Designing a minibinder against the arginine repressor

Our target was the arginine repressor from Planctomycetota: MIPKAERQKVLLTIVRNHRPANQHEIVALMRRSGWKVTQASVSRDVHELGVVKANGHYAVLNDLPAGPASAAAAEQAQRMRGLITGASAVGSHLLVVRTVVGAASTVAAAVDDQHLREAVGTLAGDDTIFVAVRSRTAQTRVLNVLRSWMR

The starting minibinder was: HKSKKEKKREIKKFIRFFKKLKKLRKFLKDVLEEEKEDEKDGDDGKEDIKEIKKILQILKRLAKKNLRKMAKRGGISKKIIIKLRKIIKSS

The predicted pose of the binder on its target:
Amino acid sequence: MIPKAERQKVLLTIVRNHRPANQHEIVALMRRSGWKVTQASVSRDVHELGVVKANGHYAVLNDLPAGPASAAAAEQAQRMRGLITGASAVGSHLLVVRTVVGAASTVAAAVDDQHLREAVGTLAGDDTIFVAVRSRTAQTRVLNVLRSWMR
Amino acid sequence: HKSKKEKKREIKKFIRFFKKLKKLRKFLKDVLEEEKEDEKDGDDGKEDIKEIKKILQILKRLAKKNLRKMAKRGGISKKIIIKLRKIIKSS
């Protein structure tokens, strides 16, 4: 049995050393290194490890230079883009956020990390997040952040 | 197979989930009471009350689903599971 941590370490090495242009290349390079991987498992590892496409190739996000605040917001939105499938307001005190299966807690943590005085808290299932807000104004602000992560 | 440490960590995740659920349900119930008082003074609160009630039912179903998952995994006493069921039903 090949541990997940060892597989992910190899993936990071491949991304750093080979600068692959697409996930198919990552799969091929991992298989040449003797790892049994699928496109789905590579896609999940890419997402979990903060591997992003920049300048026409995959790179590790933490290796990229720190940018201005708007660049940090754009990188957050890029990390969240594939995870959120919907966001809607319900009344004036709740948001319902839909995610791909398994992503809800990651997205909920990102919402909590906004440290918005607007959000009272979150509750995550497997594919659904409930976000409690203090007011309609707070609801709108949080919804705008979520929608910026979807674009 | 899962270690004792991994099972304990999973149980903690379920307990944290129910604590967050209880907090969220209490918040929404408090909002619901505020909206009912506002409805007496105006006429725009009816849709918010309806939506909040719908969400409370969804949260109740989610709590039951997660409790069933926790009960099937084992490692948690029947006393705790029964106590959580009562909290979910009474909320």

Every structure and binding outcome here was predicted by computation, not measured.

The first mutant had tryptophan in place of Leu21 and lysine in place of Leu28, in the binder's first helix. The starting design had no reliable placement on the target, so their contacts were unknown. Benchmarked against that design, the mutant ranked lower for predicted binding. It too lacked a reliable placement, leaving the result unexplained.

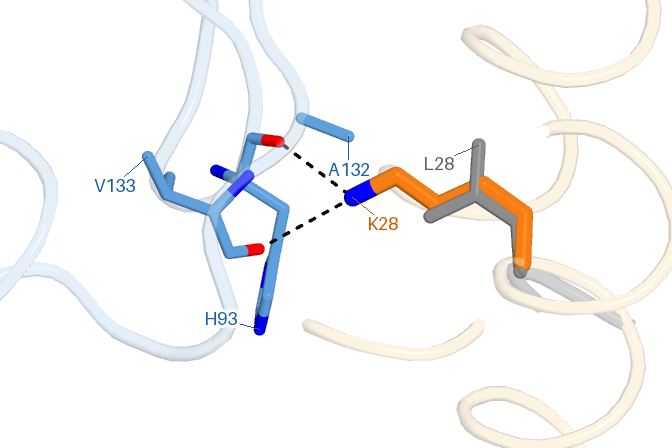
Lysine in place of Leu28, overlaid near target His93, Ala132 and Val133, with the old side chain gray, the new orange and the target blue. Dashes in these pictures mark polar contacts in a single prediction; the description keeps to bonds found in a majority of the models.

Next came leucine in place of Phe17, valine in place of both Lys20 and Leu21, and, in the second helix, lysine in place of Ile55. Relative to the running best, still the starting design, this mutant was predicted to bind worse. Again there were no trustworthy contacts to interpret.

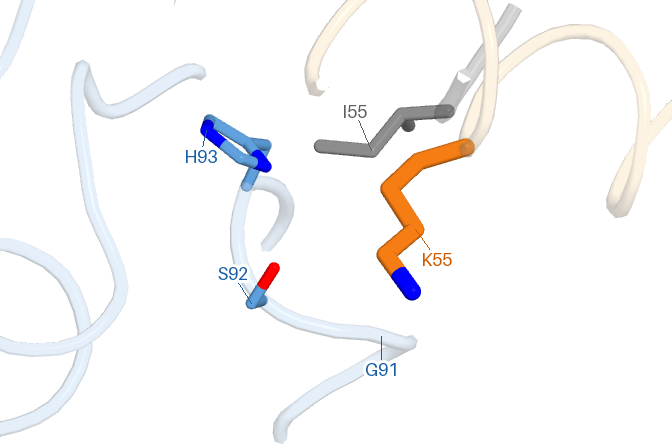
Lysine in place of Ile55, overlaid near target Gly91, Ser92 and His93.

Another mutant put asparagine in place of Arg16 in the first helix and methionine in place of Leu59 in the second. With these swaps, the modelled complex was tighter, and both were kept. The binder now had a definite position, with Met59 against target Leu123 and Phe130, while Asn16 made no lasting contact. Flexible methionine may have suited that hydrophobic patch, though neither swap was tested alone.

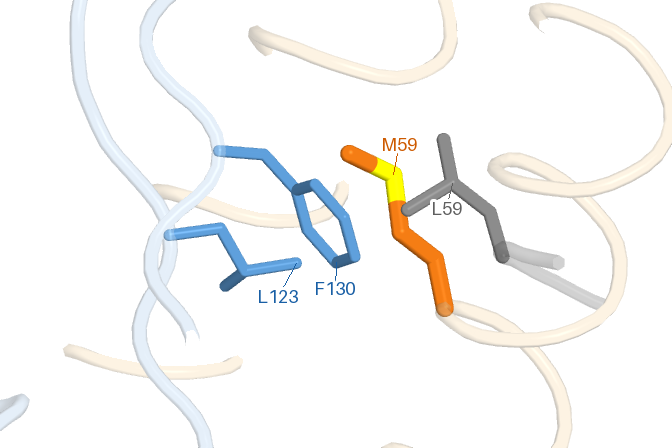
Methionine in place of Leu59, with target Leu123 and Phe130.

Then came phenylalanine in place of Leu24, which lay against target Gly121, Thr122, Leu123 and Ala132, and lysine in place of Phe27, which covered target His93, Val120, Ala132 and Val133. Benchmarked against the running best, this mutant ranked lower for predicted binding. Its placement became uncertain, perhaps because those target strands tolerated the added bulk or charge poorly.

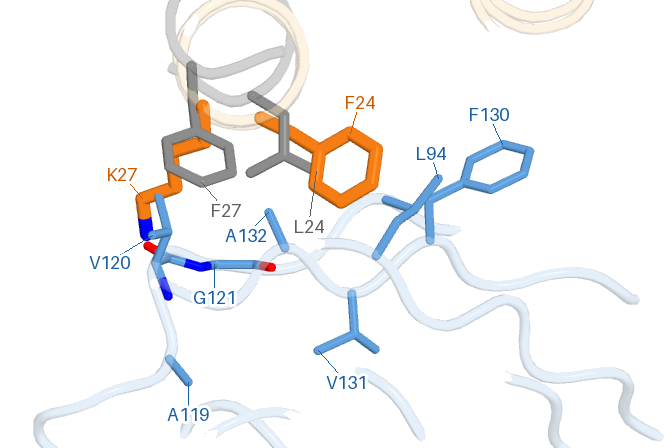
The Leu24 and Phe27 swaps, overlaid near target Val120, Gly121 and Ala132.

Further along the first helix, isoleucine went in place of Val31, which rested on target His93, and aspartate in place of Glu35, which grazed it. Relative to the running best, this mutant was expected to bind worse. These conservative swaps left no dependable placement, and so no contacts to explain why.

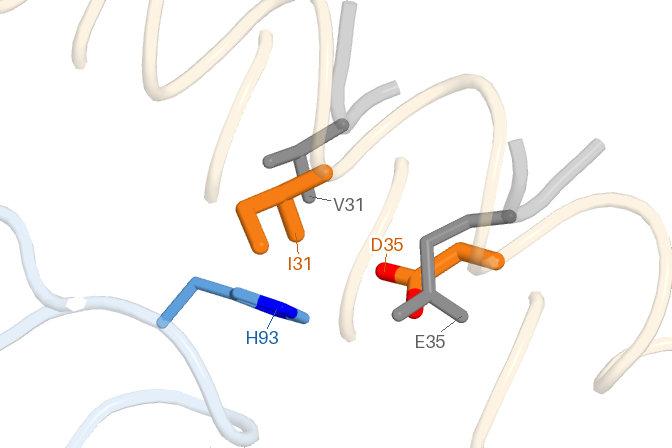
The Val31 and Glu35 swaps, overlaid near target His93.

The next mutant had methionine in place of Leu21, which touched target Leu123, and tryptophan in place of second-helix Glu51, which brushed target Val90. With these swaps, predicted binding was about the same, and neither was kept. Met21 still met Leu123 and Trp51 leaned on Val90, apparently without net benefit.

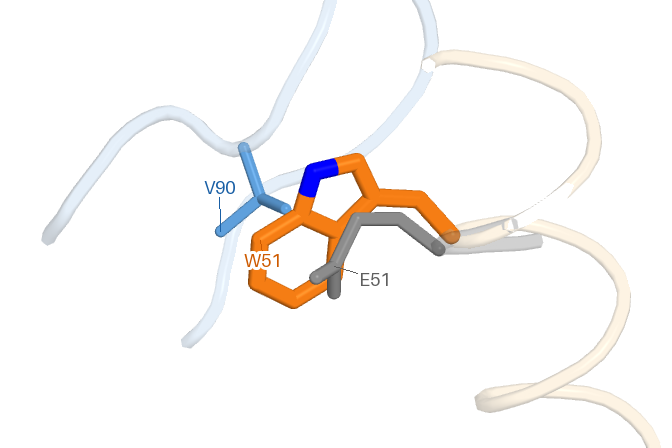
Tryptophan in place of Glu51, overlaid near target Val90.

Then came leucine in place of first-helix Ile11 and lysine in place of second-helix Asn66, neither previously in steady contact. Benchmarked against the running best, this mutant ranked higher for predicted binding and replaced it. Leu11 stayed off the interface and Lys66 only grazed target Ala124, so the contacts hardly explained the gain.

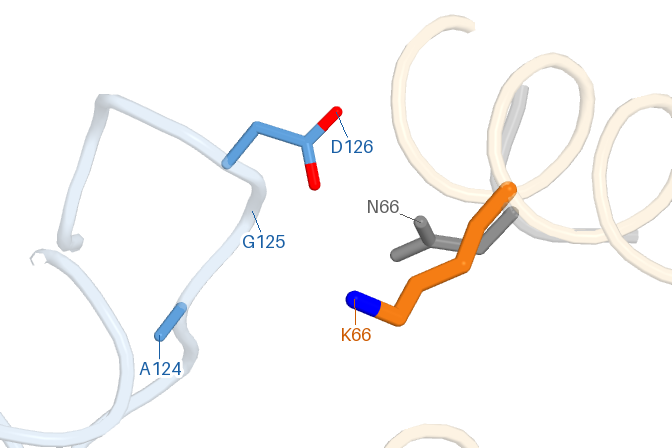
Lysine in place of Asn66, overlaid near target Ala124, Gly125 and Asp126.

Methionine went in place of second-helix Leu62, which touched target Gly125 and Phe130, and tyrosine in place of third-helix Leu84, which had no steady partner. Relative to the running best, this mutant was predicted to bind far better, and it was carried forward. Met62 lay against target Leu123, Ala124 and Phe130, while Tyr84 remained unengaged. Methionine may have fitted the hydrophobic strands more closely, although an indirect contribution from tyrosine remained possible.

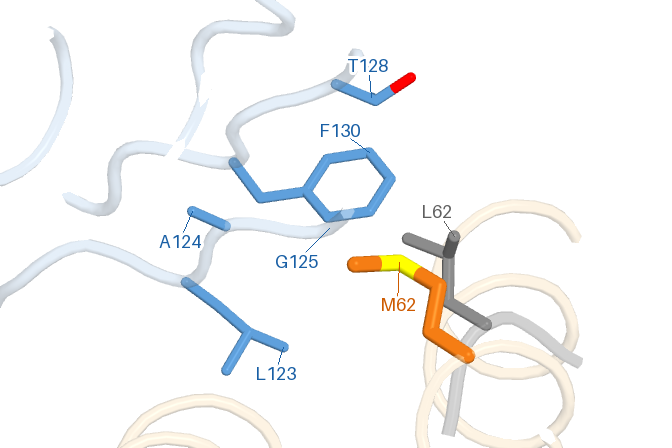
Methionine in place of Leu62, with target Leu123, Ala124, Gly125 and Phe130.

Another mutant had alanine in place of both Lys8 and Lys12, off the interface, phenylalanine in place of Leu21, on target Leu123, and glutamate in place of second-helix Asp48, on target Gly91. With these swaps, the modelled complex was tighter, and this became the running best. Phe21 stayed on Leu123, though binder Phe27 left target Val133. Glu48 kept Gly91 and hydrogen-bonded to the target's Ser92 backbone and His93. Its longer reach may have helped, but no swap was isolated.

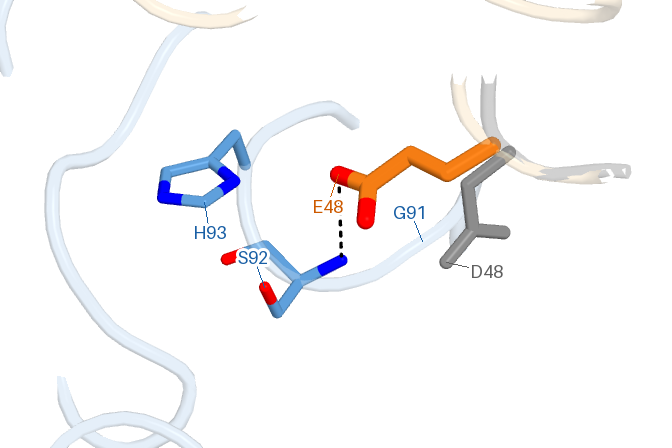
Glutamate in place of Asp48, overlaid near target Gly91, Ser92 and His93.

Next came phenylalanine in place of Leu24, glutamate in place of Phe27, phenylalanine in place of Ile55 and leucine in place of Met59. The first two had shared target Ala132, and the other two target Phe130. Benchmarked against the running best, this mutant ranked far lower for predicted binding. The binder shifted, bringing Phe24 and Glu27 onto target Leu94 and pulling Phe21 off target Leu123. Extra bulk and a charge probably disrupted the hydrophobic fit.

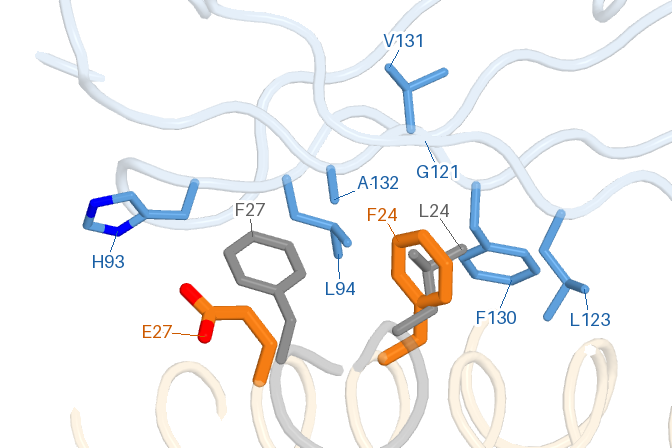
The Leu24 and Phe27 swaps, with target Leu94, Leu123, Phe130 and Ala132.

Aspartate then went in place of Lys23, which lay on target Val120 and hydrogen-bonded to its backbone, and isoleucine in place of Glu35, which skimmed target His93. With these swaps, the modelled complex was weaker. Neither newcomer held a contact, and binder Leu24 lost some packing. Aspartate, short and unable to donate that hydrogen bond, was a plausible cause.

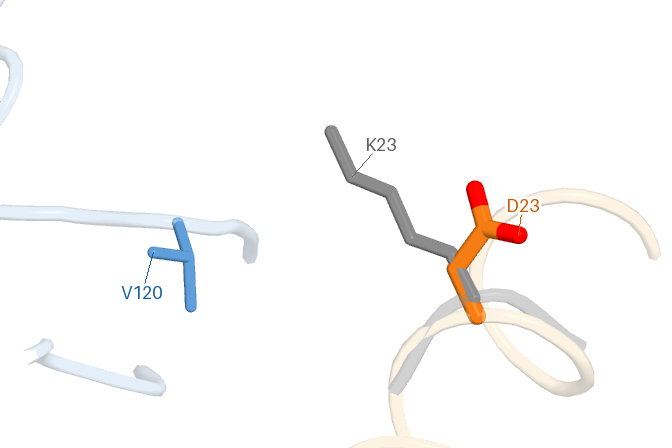
Aspartate in place of Lys23, with target Val120.

The next mutant had alanine in place of Lys19, off the interface, and asparagine in place of Lys20, which formed a salt bridge with target Asp112 and a hydrogen bond to target Thr122. Relative to the running best, it was expected to bind about the same, and it was not kept. Asn20 merely brushed target Thr122 and Leu123, while binder Phe27 regained target Val133. The salt bridge therefore seemed dispensable.

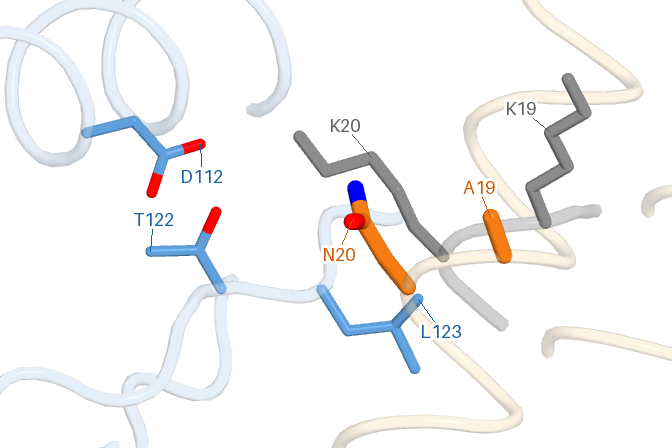
The Lys19 and Lys20 swaps, with target Asp112, Thr122 and Leu123.

Then came leucine in place of Lys20, tryptophan in place of Phe27, aspartate in place of Glu48 and glutamine in place of Met62. On the target, Lys20 had engaged Asp112, Phe27 and Glu48 had shared His93, and Met62 had touched Ala124 and Phe130. Benchmarked against the running best, this mutant ranked far lower for predicted binding. No reliable placement survived, perhaps because several parts of the interface changed together.

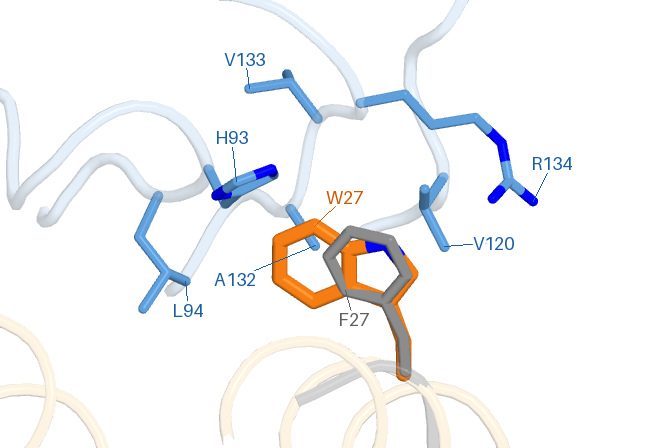
Tryptophan in place of Phe27, overlaid near target His93, Val120 and Ala132.

Alanine went in place of Lys20, the partner of target Asp112, and tryptophan in place of Phe21, on target Leu123. With these swaps, the modelled complex was weaker. The salt bridge vanished and Trp21 kept Leu123, but binder Leu24 lost target Gly121, Thr122 and Phe130. Since losing the bridge had been tolerated before, the larger ring may have disturbed nearby packing.

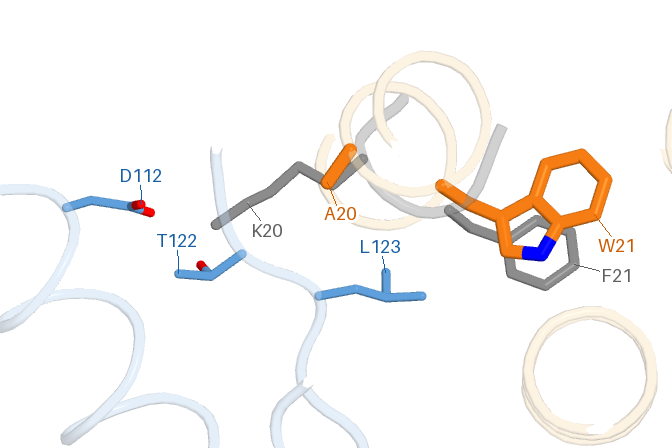
The Lys20 and Phe21 swaps, with target Asp112, Thr122 and Leu123.

Another mutant put tryptophan in place of Phe27, which touched target His93, Val120, Ala132 and Arg134, and methionine in place of Ile52, which grazed target Leu94. Relative to the running best, it was predicted to bind worse. Trp27 traded His93 for target Val133, Met52 held no contact, and binder Glu48 lost its hydrogen bonds. Tryptophan may have been too large for this site.

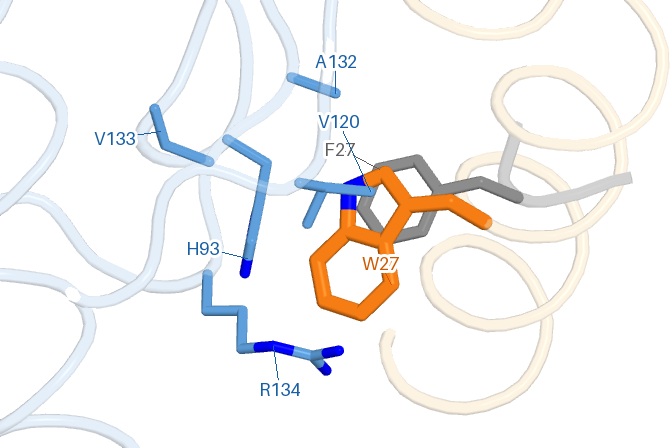
Tryptophan in place of Phe27, with target His93, Val120, Val133 and Arg134.

Next came tryptophan in place of Phe17, on target Leu123, and isoleucine in place of Val31, on target His93. Benchmarked against the running best, this mutant ranked about equally for predicted binding and was set aside. Both contacts persisted, and Trp17 hydrogen-bonded to the target's Ala124 backbone, while binder Glu48 lost its hydrogen bonds. The gain and loss may have cancelled.

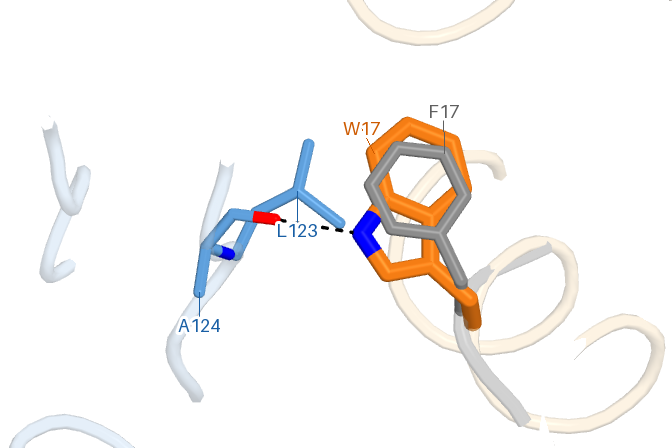
Tryptophan in place of Phe17, with target Leu123 and Ala124.

Serine then went in place of Leu24 and valine in place of Phe27, which together covered the target strands around Ala132. Relative to the running best, this mutant was expected to bind far worse. The binder moved, with Ser24 hydrogen-bonding to the target's Thr122 backbone and Val27 reaching target Ala119. Binder Asp30 gained a salt bridge with target Arg134, but the new polar contacts apparently could not replace the lost hydrophobic bulk.

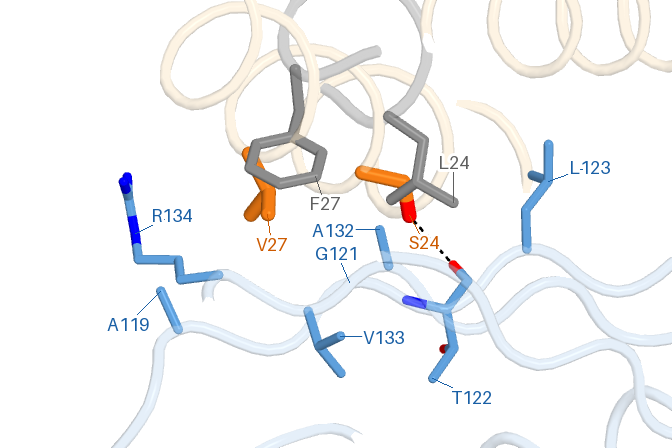
The Leu24 and Phe27 swaps, with target Ala119, Thr122, Ala132 and Arg134.

Another mutant had leucine in place of Lys20, tyrosine in place of Phe21 and leucine in place of Glu51, whose target partners included Asp112, Leu123 and Val90 respectively, plus isoleucine in place of the unengaged Asp44. With these swaps, the modelled complex was far weaker. Tyr21 and Leu51 kept their partners, but the salt bridge disappeared, binder Leu24 left target Phe130, and binder Glu48 left target Gly91. These changes only partly explained so large a drop.

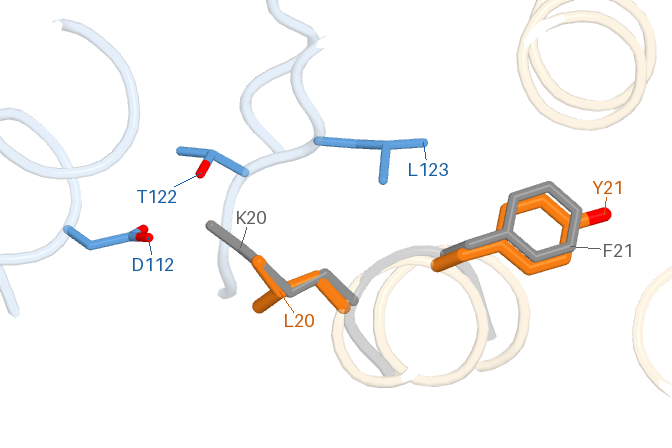
The Lys20 and Phe21 swaps, with target Asp112, Thr122 and Leu123.

The overall best carried Ala8, Leu11, Ala12, Asn16, Phe21, Glu48, Met59, Met62, Lys66 and Tyr84. It was confidently placed and predicted to bind far better than the start. Its sequence was: HKSKKEKARELAKFINFFKKFKKLRKFLKDVLEEEKEDEKDGDDGKEEIKEIKKILQIMKRMAKKKLRKMAKRGGISKKIIIKYRKIIKSS

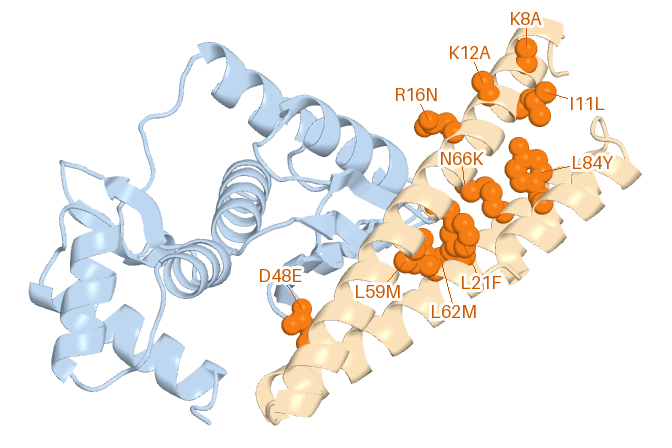
The final complex, with the target pale blue, the binder pale orange and the changed side chains as orange spheres.

So what did this target want? The predictions favored two helices laying hydrophobic side chains across its strands. In the binder's first helix, that meant leucine at 24 and phenylalanine at 27 around target Ala132, with an aromatic ring at 17 and phenylalanine at 21 on target Leu123. In the second, it meant isoleucine at 55 and flexible methionines at 59 and 62 over target Phe130. Around these, they favored long polar side chains, with Lys23 reaching the target's Val120 backbone and Glu48 its Ser92 and His93. Binder Lys65 and Lys69 also paired with target Asp126, though neither was tested.

The predictions went against mutants that enlarged or shrank positions 24 and 27, put a charge at 27 or aspartate at 23, or placed tryptophan or tyrosine at 21. Because swaps always came in groups, each of these preferences remained an inference.